A minibinder for an adenine-specific DNA methyltransferase

A phenylalanine on the target lies against successive turns of the binder's first helix, an aromatic landmark in a long and chemically varied site. The target is a site-specific DNA-methyltransferase (adenine-specific), and the binder is a three-helix miniprotein of 94 residues.

Target sequence: MIDEKVRRHFQRDMFTGYDFDSSMLRIGNMNMVMHGFDGATIDYMDSLSSTSAALRDRFDLILANPPFKGSLDYDSVATDLLQTVKTKKTELLFNALFIRALKLGGRAAVVVPDGVLFGSSTAHREIRRLIVEGHQLNAVISMPGGVFKPYAGVSTAVIIFTKTNSGGTENVWFYDMQADGFSLDDKRAPVEENDIPDIVARYHKPEEEAKRKRTDKSFMVPKAEIVAQGYDLSINRYKEMEYEEVEYDDPLTIINGKDGELGLRQLAEERLRILDELEGML

Starting binder sequence: MIFKMTSQMQKVKNVVYKFQNNRKKYKKLMSPEQFYRYVLDVIRQYLKEQVKLLRLMRKLLREDGSEENKEEVREFLKDLDKLDKEFDELLKEA

Predicted structure:
């Protein structure tokens, strides 16, 4: 394996934002350590508009944080890529491109918005199915909102997969990252809580992770369960919460509401009202 | 706005996922009265998060009623319809 010293600047070029680079570098460093980095080939990939058809079987490792919303010129996107996944959504097209651009045995660590993990459209399911069934999905690292603040506050995940053309997903490692060493407000000030060292350490110990409970921060989910859930890759589909004794409102309060909090009756009425309005606007 | 709607959709889905994953354990650990209140509260939270999502859809279409945005809203509504059916099945089992 050859280590080519070209870093990925995908998102910076397409999304623009100086502060975003520091978050990208932290995630990139985490993924390099997690993969036992010892000379993986890393190439800079220019804009996707630079002939995505020519980017086939080129990279041993892709580290990417692609833009979360469509800004691609669809006329410039390769026709064969659209034949693989029919969509205008850039977050899905980028993952199809990354699969094509990887060499056999190459790996990708890609930041995706949560919609990629759970979206119900045919295109959303097909890209997840392609990774899970046609290749090897290694891990899904769920990240809290705020990791990319002040640039973006949305919840995201890192998916890690290996191009095999022959499947190979047996168990997928899920990790519920809650802290990355910085505050989750716009200041992003240093804090002591940091899950990244734990993520790196546990990624390399699959036998120990296979013994973990669904109430732990990380655990393995067998492929068969993911298939049964329609290829949903949201960690919340698979994790369990520890039981907490919580005092619930009495039923009458839940139905009718209280000061500053709507009850079931009011919420159902509002829901119907808005649905009626939407029907007229569509 | 679409990212905000996607984030809100995940919150709606999380109410259902948490209920799916924990309902049997909670039924064993809670008294029947506590479990009944828990289920009502889950339904309230489900409706609450749905209303927030629907308000975002309405705002999007009020600000930009393009056919592209209408199709996004239709996709979210389709996802909600599937989730409603999933939630209904879970409630019947509870």
């Amino acid at each position: 394996m050859i280590d080519e010293k070209v870093r990925r600047h995908f998102q910076r070029d397409m999304f623009t934002g100086y502060d975003f680079d520091s978050s990208m570098l932290r995630i990139g460093n985490m993924n390099m350590v997690m993969h036992g980095f010892d000379g993986a080939t890393i190439d800079y990939m220019d804009s996707l508009s630079s002939t995505s058809a020519a980017l086939r079987d080129r990279f041993d490792l892709i580290l990417a944080n692609p833009p979360f919303k469509g800004s691609l010129d669809y006329d410039s996107v390769a026709t064969d890529l659209l034949q693989t996944v029919k969509t205008k959504k850039t977050e899905l097209l980028f993952n199809a491109l990354f699969i094509r651009a990887l060499k056999l045995g190459g790996r990708a660590a890609v930041v995706v918005p949560d919609g990629v993990l759970f979206g119900s459209s045919t295109a959303h399911r097909e890209i997840r199915r392609l990774i899970v069934e046609g290749h090897q999905l290694n891990a899904v690292i769920s990240m809290p909102g705020g990791v990319f603040k002040p640039y973006a506050g949305v919840s995201t995940a890192v998916i890690i997969f290996t191009k095999t053309n022959s499947g190979g997903t047996e168990n997928v490692w899920f990790y519920d990252m809650q802290a990355d060493g910085f505050s989750l407000d716009d200041k992003r000030a240093p804090v002591e809580e940091n899950d990244i060292p734990d993520i790196v350490a546990r990624y390399h110990k699959p036998e120990e992770e296979a013994k973990r409970k669904r109430t732990d921060k990380s655990f393995m989910v067998p492929k068969a369960e993911i298939v049964a859930q329609g290829y949903d890759l949201s960690i919340n589909r698979y994790k369990e919460m520890e039981y907490e004794e919580v005092e619930y409102d009495d039923p009458l309060t839940i139905i009718n509401g209280k000061d500053g909090e709507l009850g079931l009756r009011q919420l159902a009425e509002e829901r119907l009202r808005i649905l009626d309005e939407l029907e007229g606007m569509l | 706005m679409i990212f905000k709607m996607t984030s809100q959709m995940q919150k709606v889905k999380n109410v259902v996922y948490k209920f799916q994953n924990n309902r049997k354990k909670y039924k064993k650990l809670m008294s029947p009265e506590q479990f009944y209140r828990y289920v009502l509260d889950v339904i309230r939270q489900y409706l609450k998060e749905q209303v927030k999502l629907l308000r975002l859809m309405r705002k999007l279409l009020r600000e930009d009623g393009s056919e592209e945005n209408k199709e996004e809203v239709r996709e979210f509504l389709k996802d909600l319809d599937k989730l409603d059916k999933e939630f209904d099945e879970l409630l019947k089992e509870a």

From that phenylalanine, Phe118, binder helix 1 continues across a polar patch formed by the target's Asp232, Asn236 and Arg237. Helix 2 passes target Tyr248 and Pro251 and follows the target's C-terminal helix, while helix 3 adds mostly polar contacts. All structures and outcomes described here come from a computational model and, though plausible, have not been measured. Each design is made from and compared with the reference, the best design so far, which is initially the starting binder.

1. R44Q + K48R leaves predicted affinity about the same. In binder helix 2, Arg44 forms salt bridges with target Asp249 and Glu261. Glutamine gives these up, but still rests against target Ile254 and Leu264 and gains a hydrogen bond to the backbone of Leu262. Arginine at position 48 lies against target Leu267, as lysine does. The salt bridges may be worth little, or the new hydrogen bond may compensate for them. Neither mutation is kept.

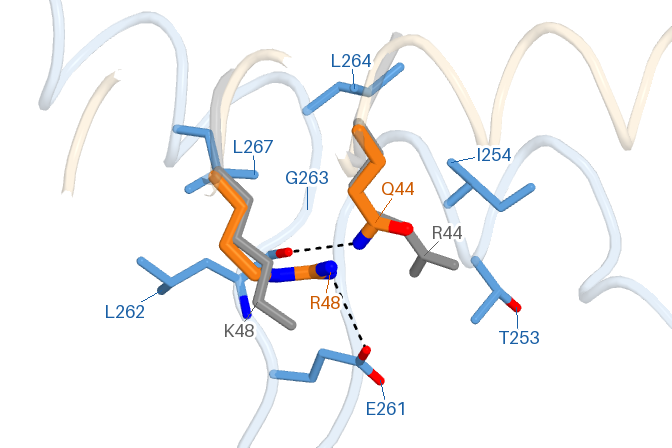
R44Q + K48R, with old side chains in gray, new ones in orange and target residues, including Ile254, Glu261, Leu262, Leu264 and Leu267, in blue. Each close-up shows one of several predicted models, with close polar atoms joined by dashes; the text follows the consensus of the predictions, so the two can differ.

2. Q34E ranks level with the reference and is not adopted. Gln34 of binder helix 2 only grazes target Val246 and Tyr248, and glutamate stays just within reach of Tyr248. At this fringe of the interface, the added charge seems to have little to attract or repel.

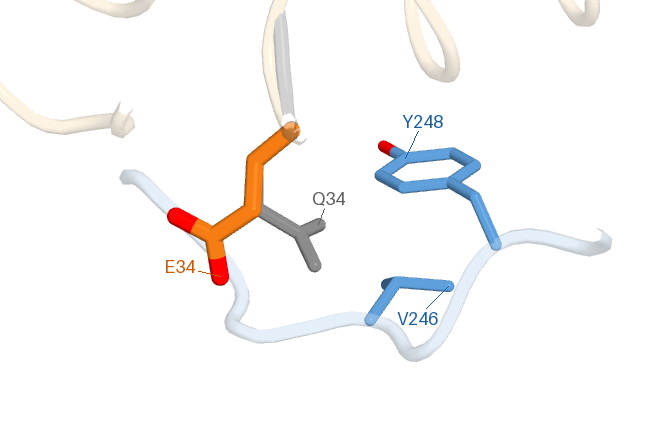
Q34E beside target Val246 and Tyr248.

3. With K48R alone, computed binding holds steady. Both side chains lean on target Leu267, presumably through the hydrocarbon stem that lysine and arginine have in common, so the shape of the charged tip appears unimportant. The starting binder remains the reference.

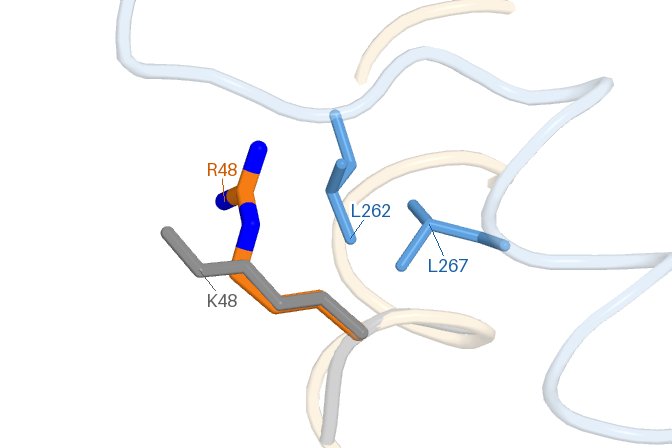
K48R with target Leu262 and Leu267.

4. R74K + L77R scores on a par with the reference. In binder helix 3, Lys74 keeps the contact that arginine makes with the target's last residue, Leu282, but loses the hydrogen bond to its backbone. Binder Leu77 only brushes target Leu275, Leu278 and Leu282, whereas Arg77 settles against Leu275. Elsewhere, the salt bridge from binder Arg44 to target Asp249 disappears. Small gains and losses may cancel, and the pair is set aside.

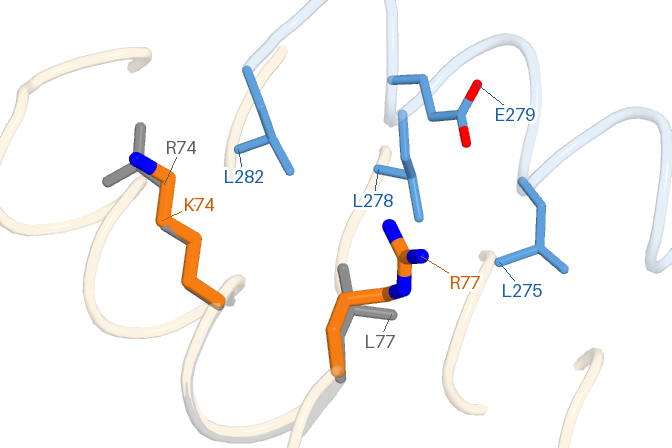
R74K + L77R near target Leu275, Leu278, Glu279 and Leu282.

5. Q10M + N14D is predicted to stabilize the complex. In binder helix 1, Gln10 lies against target Phe118, and methionine keeps that contact while also reaching Ser234. Its flexible, nonpolar side chain may suit the aromatic ring better than an amide does. Binder Asp14 touches and hydrogen-bonds to target Asn236, just as asparagine does, and binder Asn22 gains packing against target Met241. The contacts change more at position 10 than at 14, but the effects of the two mutations cannot be separated. Both pass into the new reference.

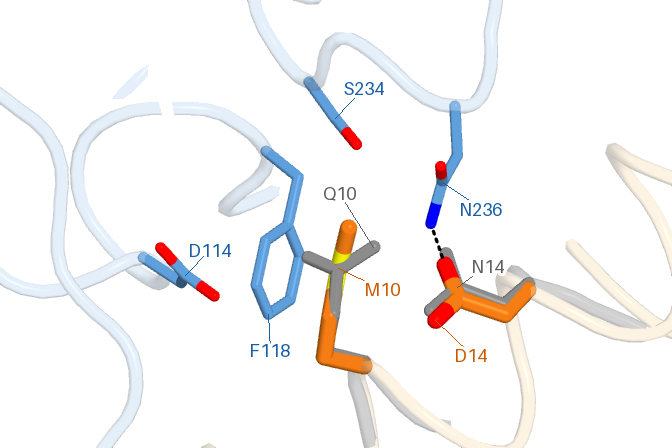
Q10M + N14D among target Asp114, Phe118, Ser234 and Asn236.

6. With M10K, computed binding goes up. Lysine loses methionine's contact with target Ser234 but stays against Phe118, and it now reaches Asp114 to form a salt bridge. The likely advantage is that both parts of the side chain find a partner, the hydrocarbon stem meeting the ring and the ammonium group meeting the carboxylate. This design, carrying Lys10 and Asp14, becomes the reference.

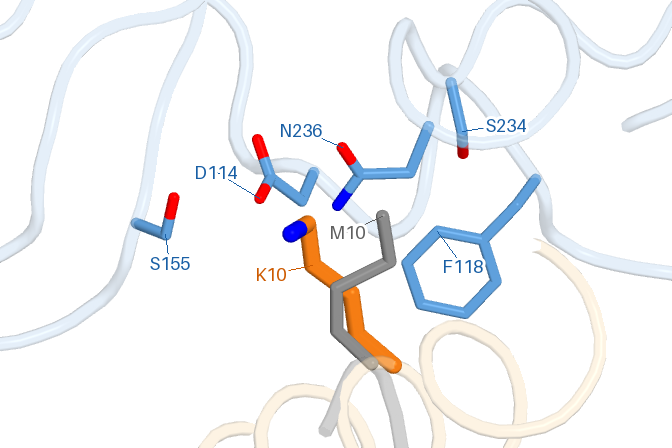
M10K with target Asp114, Phe118, Ser155, Ser234 and Asn236.

7. Y36H + D41S makes no appreciable difference to predicted affinity. In binder helix 2, Tyr36 rests on target Pro251, which the smaller histidine hardly reaches. Serine at position 41 preserves aspartate's contact with target Tyr248. Binder Arg44 meanwhile trades its salt bridge with target Asp249 for a hydrogen bond to the backbone of Leu262. Close packing at position 36 seems dispensable in this setting, and the reference is unchanged.

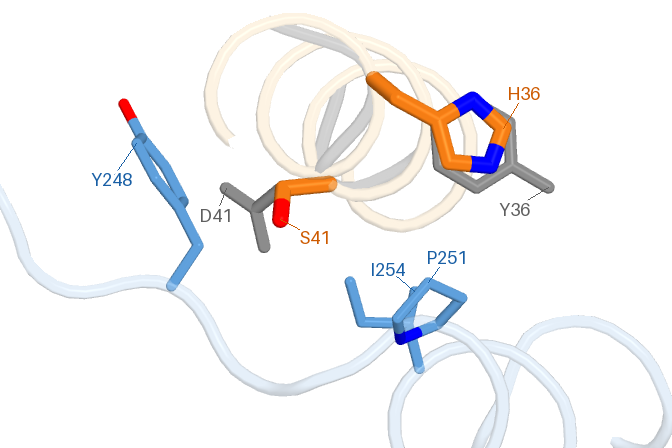
Y36H + D41S near target Tyr248, Pro251 and Ile254.

8. Y17R + Y26F scores far below the reference and is discarded. Tyr17 of binder helix 1 lies against target Asp232, Asn236 and Arg237, hydrogen-bonding to both charged residues. Arginine makes a salt bridge with Asp232, but also brings its positive charge close to Arg237. Binder Phe26 retains tyrosine's contact with target Tyr243, and binder Lys13 gains a hydrogen bond to target Ser120. Repulsion and lost hydrogen bonding at position 17 are a plausible explanation, although Y26F could contribute.

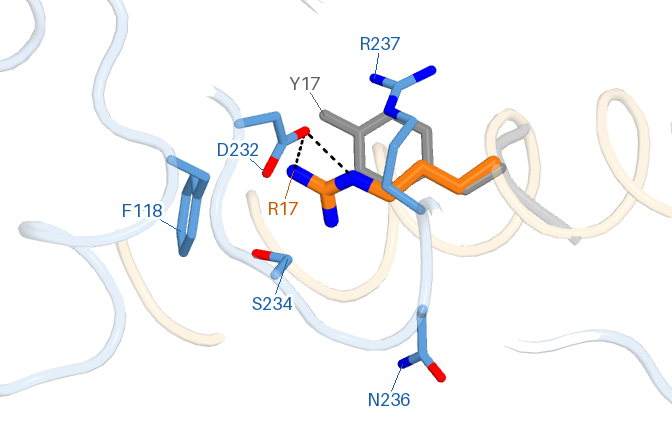
Y17R among target Phe118, Asp232, Ser234, Asn236 and Arg237.

9. F3L + Q34E ranks about even with the reference. Near the start of binder helix 1, Phe3 contacts target Phe68 and Lys69, while leucine reaches only Phe68. Position 34 again just skims target Tyr248. Binder Lys13 loses its hydrogen bond to the backbone of target Phe118, and binder Arg37 its contact with target Asp249, with no evident net cost. A smaller hydrophobic residue appears adequate at position 3, but neither mutation is carried forward.

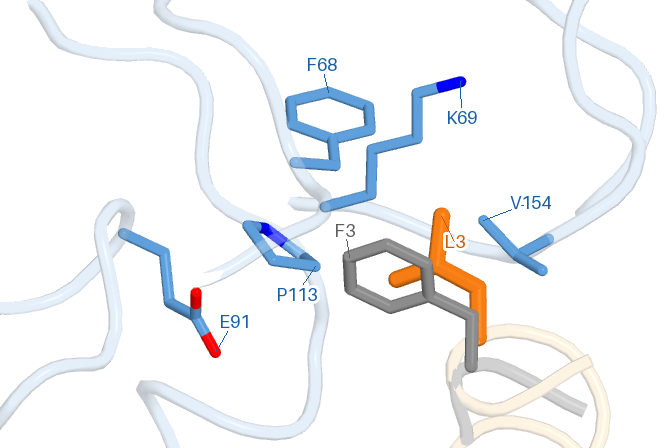
F3L with target Phe68, Lys69, Glu91, Pro113 and Val154.

10. L40K + Q50P is predicted to destabilize the complex. Leu40 of binder helix 2 sits against target Pro251 and Ile254. Lysine keeps only the Ile254 contact and brings a charge to a nonpolar patch. Proline removes the hydrogen bond from binder Gln50 to target Arg271 and, lacking a backbone NH, may distort the helix. Binder Leu47 gains a contact with target Leu264, but binder Arg37 loses packing against target Tyr248 and Asp249, and the bond from binder Lys13 to target Phe118 is again absent. Either mutation or both may be responsible, and neither is kept.

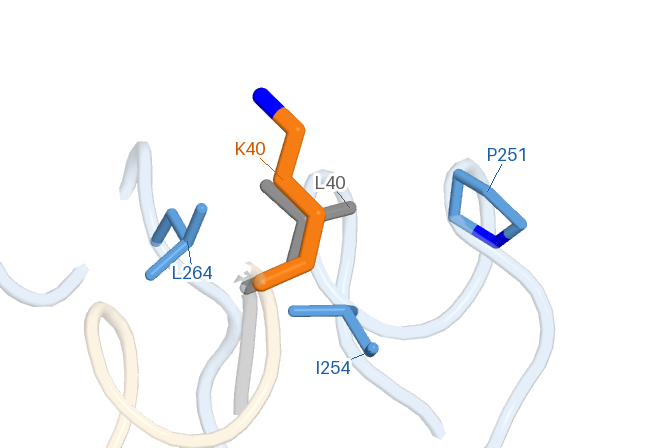
L40K beside target Pro251, Ile254 and Leu264.

11. For Y17H, predicted affinity is lower. Histidine still touches and hydrogen-bonds to target Arg237, but loses tyrosine's hydrogen bond to Asp232 and its packing against Asp232 and Asn236. Binder Lys13 also loses its bond to the backbone of target Phe118 and lies near the like charge of Arg237. This single mutation shows that position 17 matters in its own right, probably because a shorter ring cannot span the polar patch. The reference keeps Tyr17.

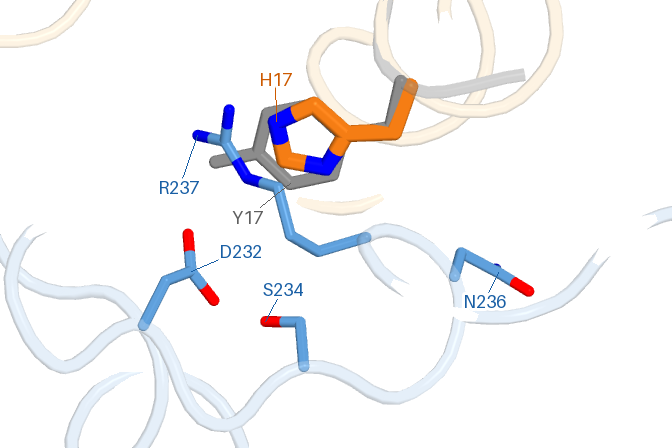
Y17H with target Asp232, Ser234, Asn236 and Arg237.

12. With Y17K + V51Y, computed binding goes down sharply. Lysine holds none of tyrosine's contacts with the polar patch and finds no lasting partner on the target. In binder helix 2, Val51 lies against target Glu270 and Arg271, whereas the bulkier tyrosine meets Leu267, Glu270 and Ile274. Binder Thr6, Leu47 and Arg55 lose their packing against target Phe118, Ala268 and Glu270, respectively. The result fits the other replacements of Tyr17, though crowding at position 51 may add to the loss. The design is dropped.

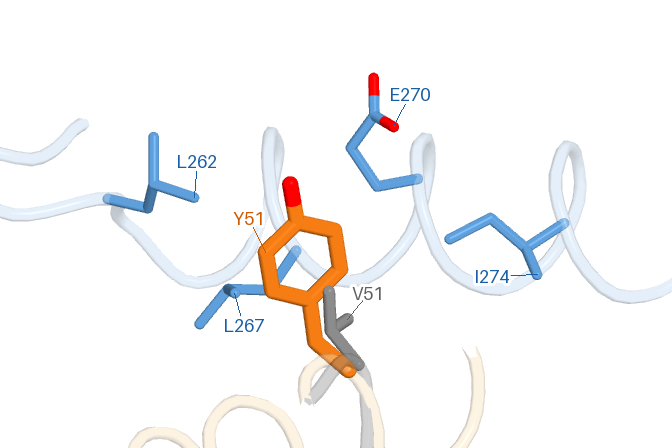
V51Y near target Leu262, Leu267, Glu270 and Ile274, with the old binder superimposed on the new pose.

13. I2V scores about the same as the reference and is not retained. At the beginning of binder helix 1, neither isoleucine nor valine keeps in contact with the target, so removing a methyl group would be expected to matter little.

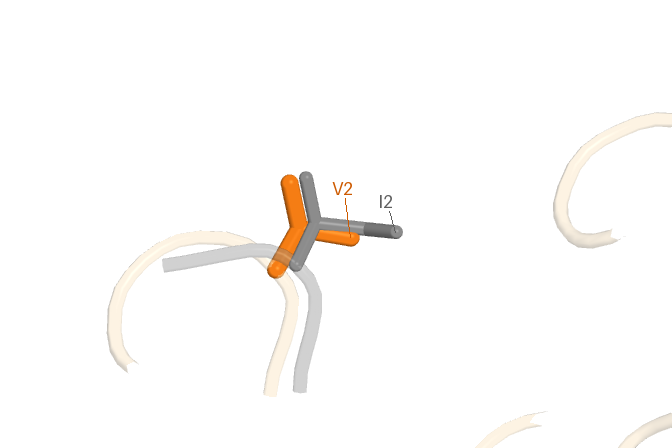
I2V, with no target residue near enough to be drawn.

14. L56M leaves computed binding essentially unchanged. Although its neighbors in binder helix 2, Arg55 and Met57, engage the target, position 56 makes no persistent contact as either leucine or methionine. The reference stands.

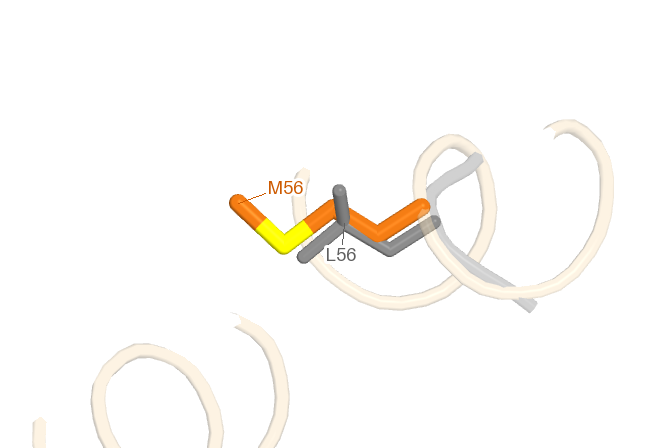
L56M, shown without target residues because none lies close by.

The best design overall is design 6, which differs from the starting binder by Q10K + N14D. It ranks far higher than the start, and its interface is predicted with confidence.

Final binder sequence: MIFKMTSQMKKVKDVVYKFQNNRKKYKKLMSPEQFYRYVLDVIRQYLKEQVKLLRLMRKLLREDGSEENKEEVREFLKDLDKLDKEFDELLKEA

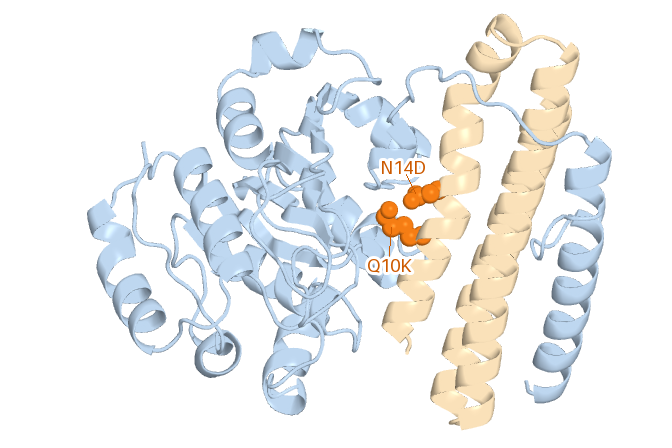
The whole final complex, with the target in pale blue, the binder in pale orange and the side chains changed by Q10K + N14D as orange spheres.

The predictions favor a binder whose first helix matches both the shape and the charges of the target surface. Of the residues tried at position 10, they prefer lysine, which lies along target Phe118 and pairs with Asp114. Aspartate at position 14 maintains a hydrogen bond to target Asn236, although its separate benefit is unknown. At position 17 they favor tyrosine, a long, neutral aromatic residue that hydrogen-bonds to both Asp232 and Arg237 of the target. Every design with histidine, arginine or lysine there ranks lower.

Along helix 2, the favored design keeps nonpolar Leu40 against target Pro251 and Ile254, Gln50 bonded to target Arg271, and compact Val51 against the target's C-terminal helix. A charge at 40, proline at 50 and a large ring at 51 are best avoided, with the caveat that each is seen only alongside another mutation. The substitutions tried at binder positions 2, 3, 34, 36, 41, 44, 48, 56, 74 and 77 are tolerated but bring no clear gain in predicted affinity.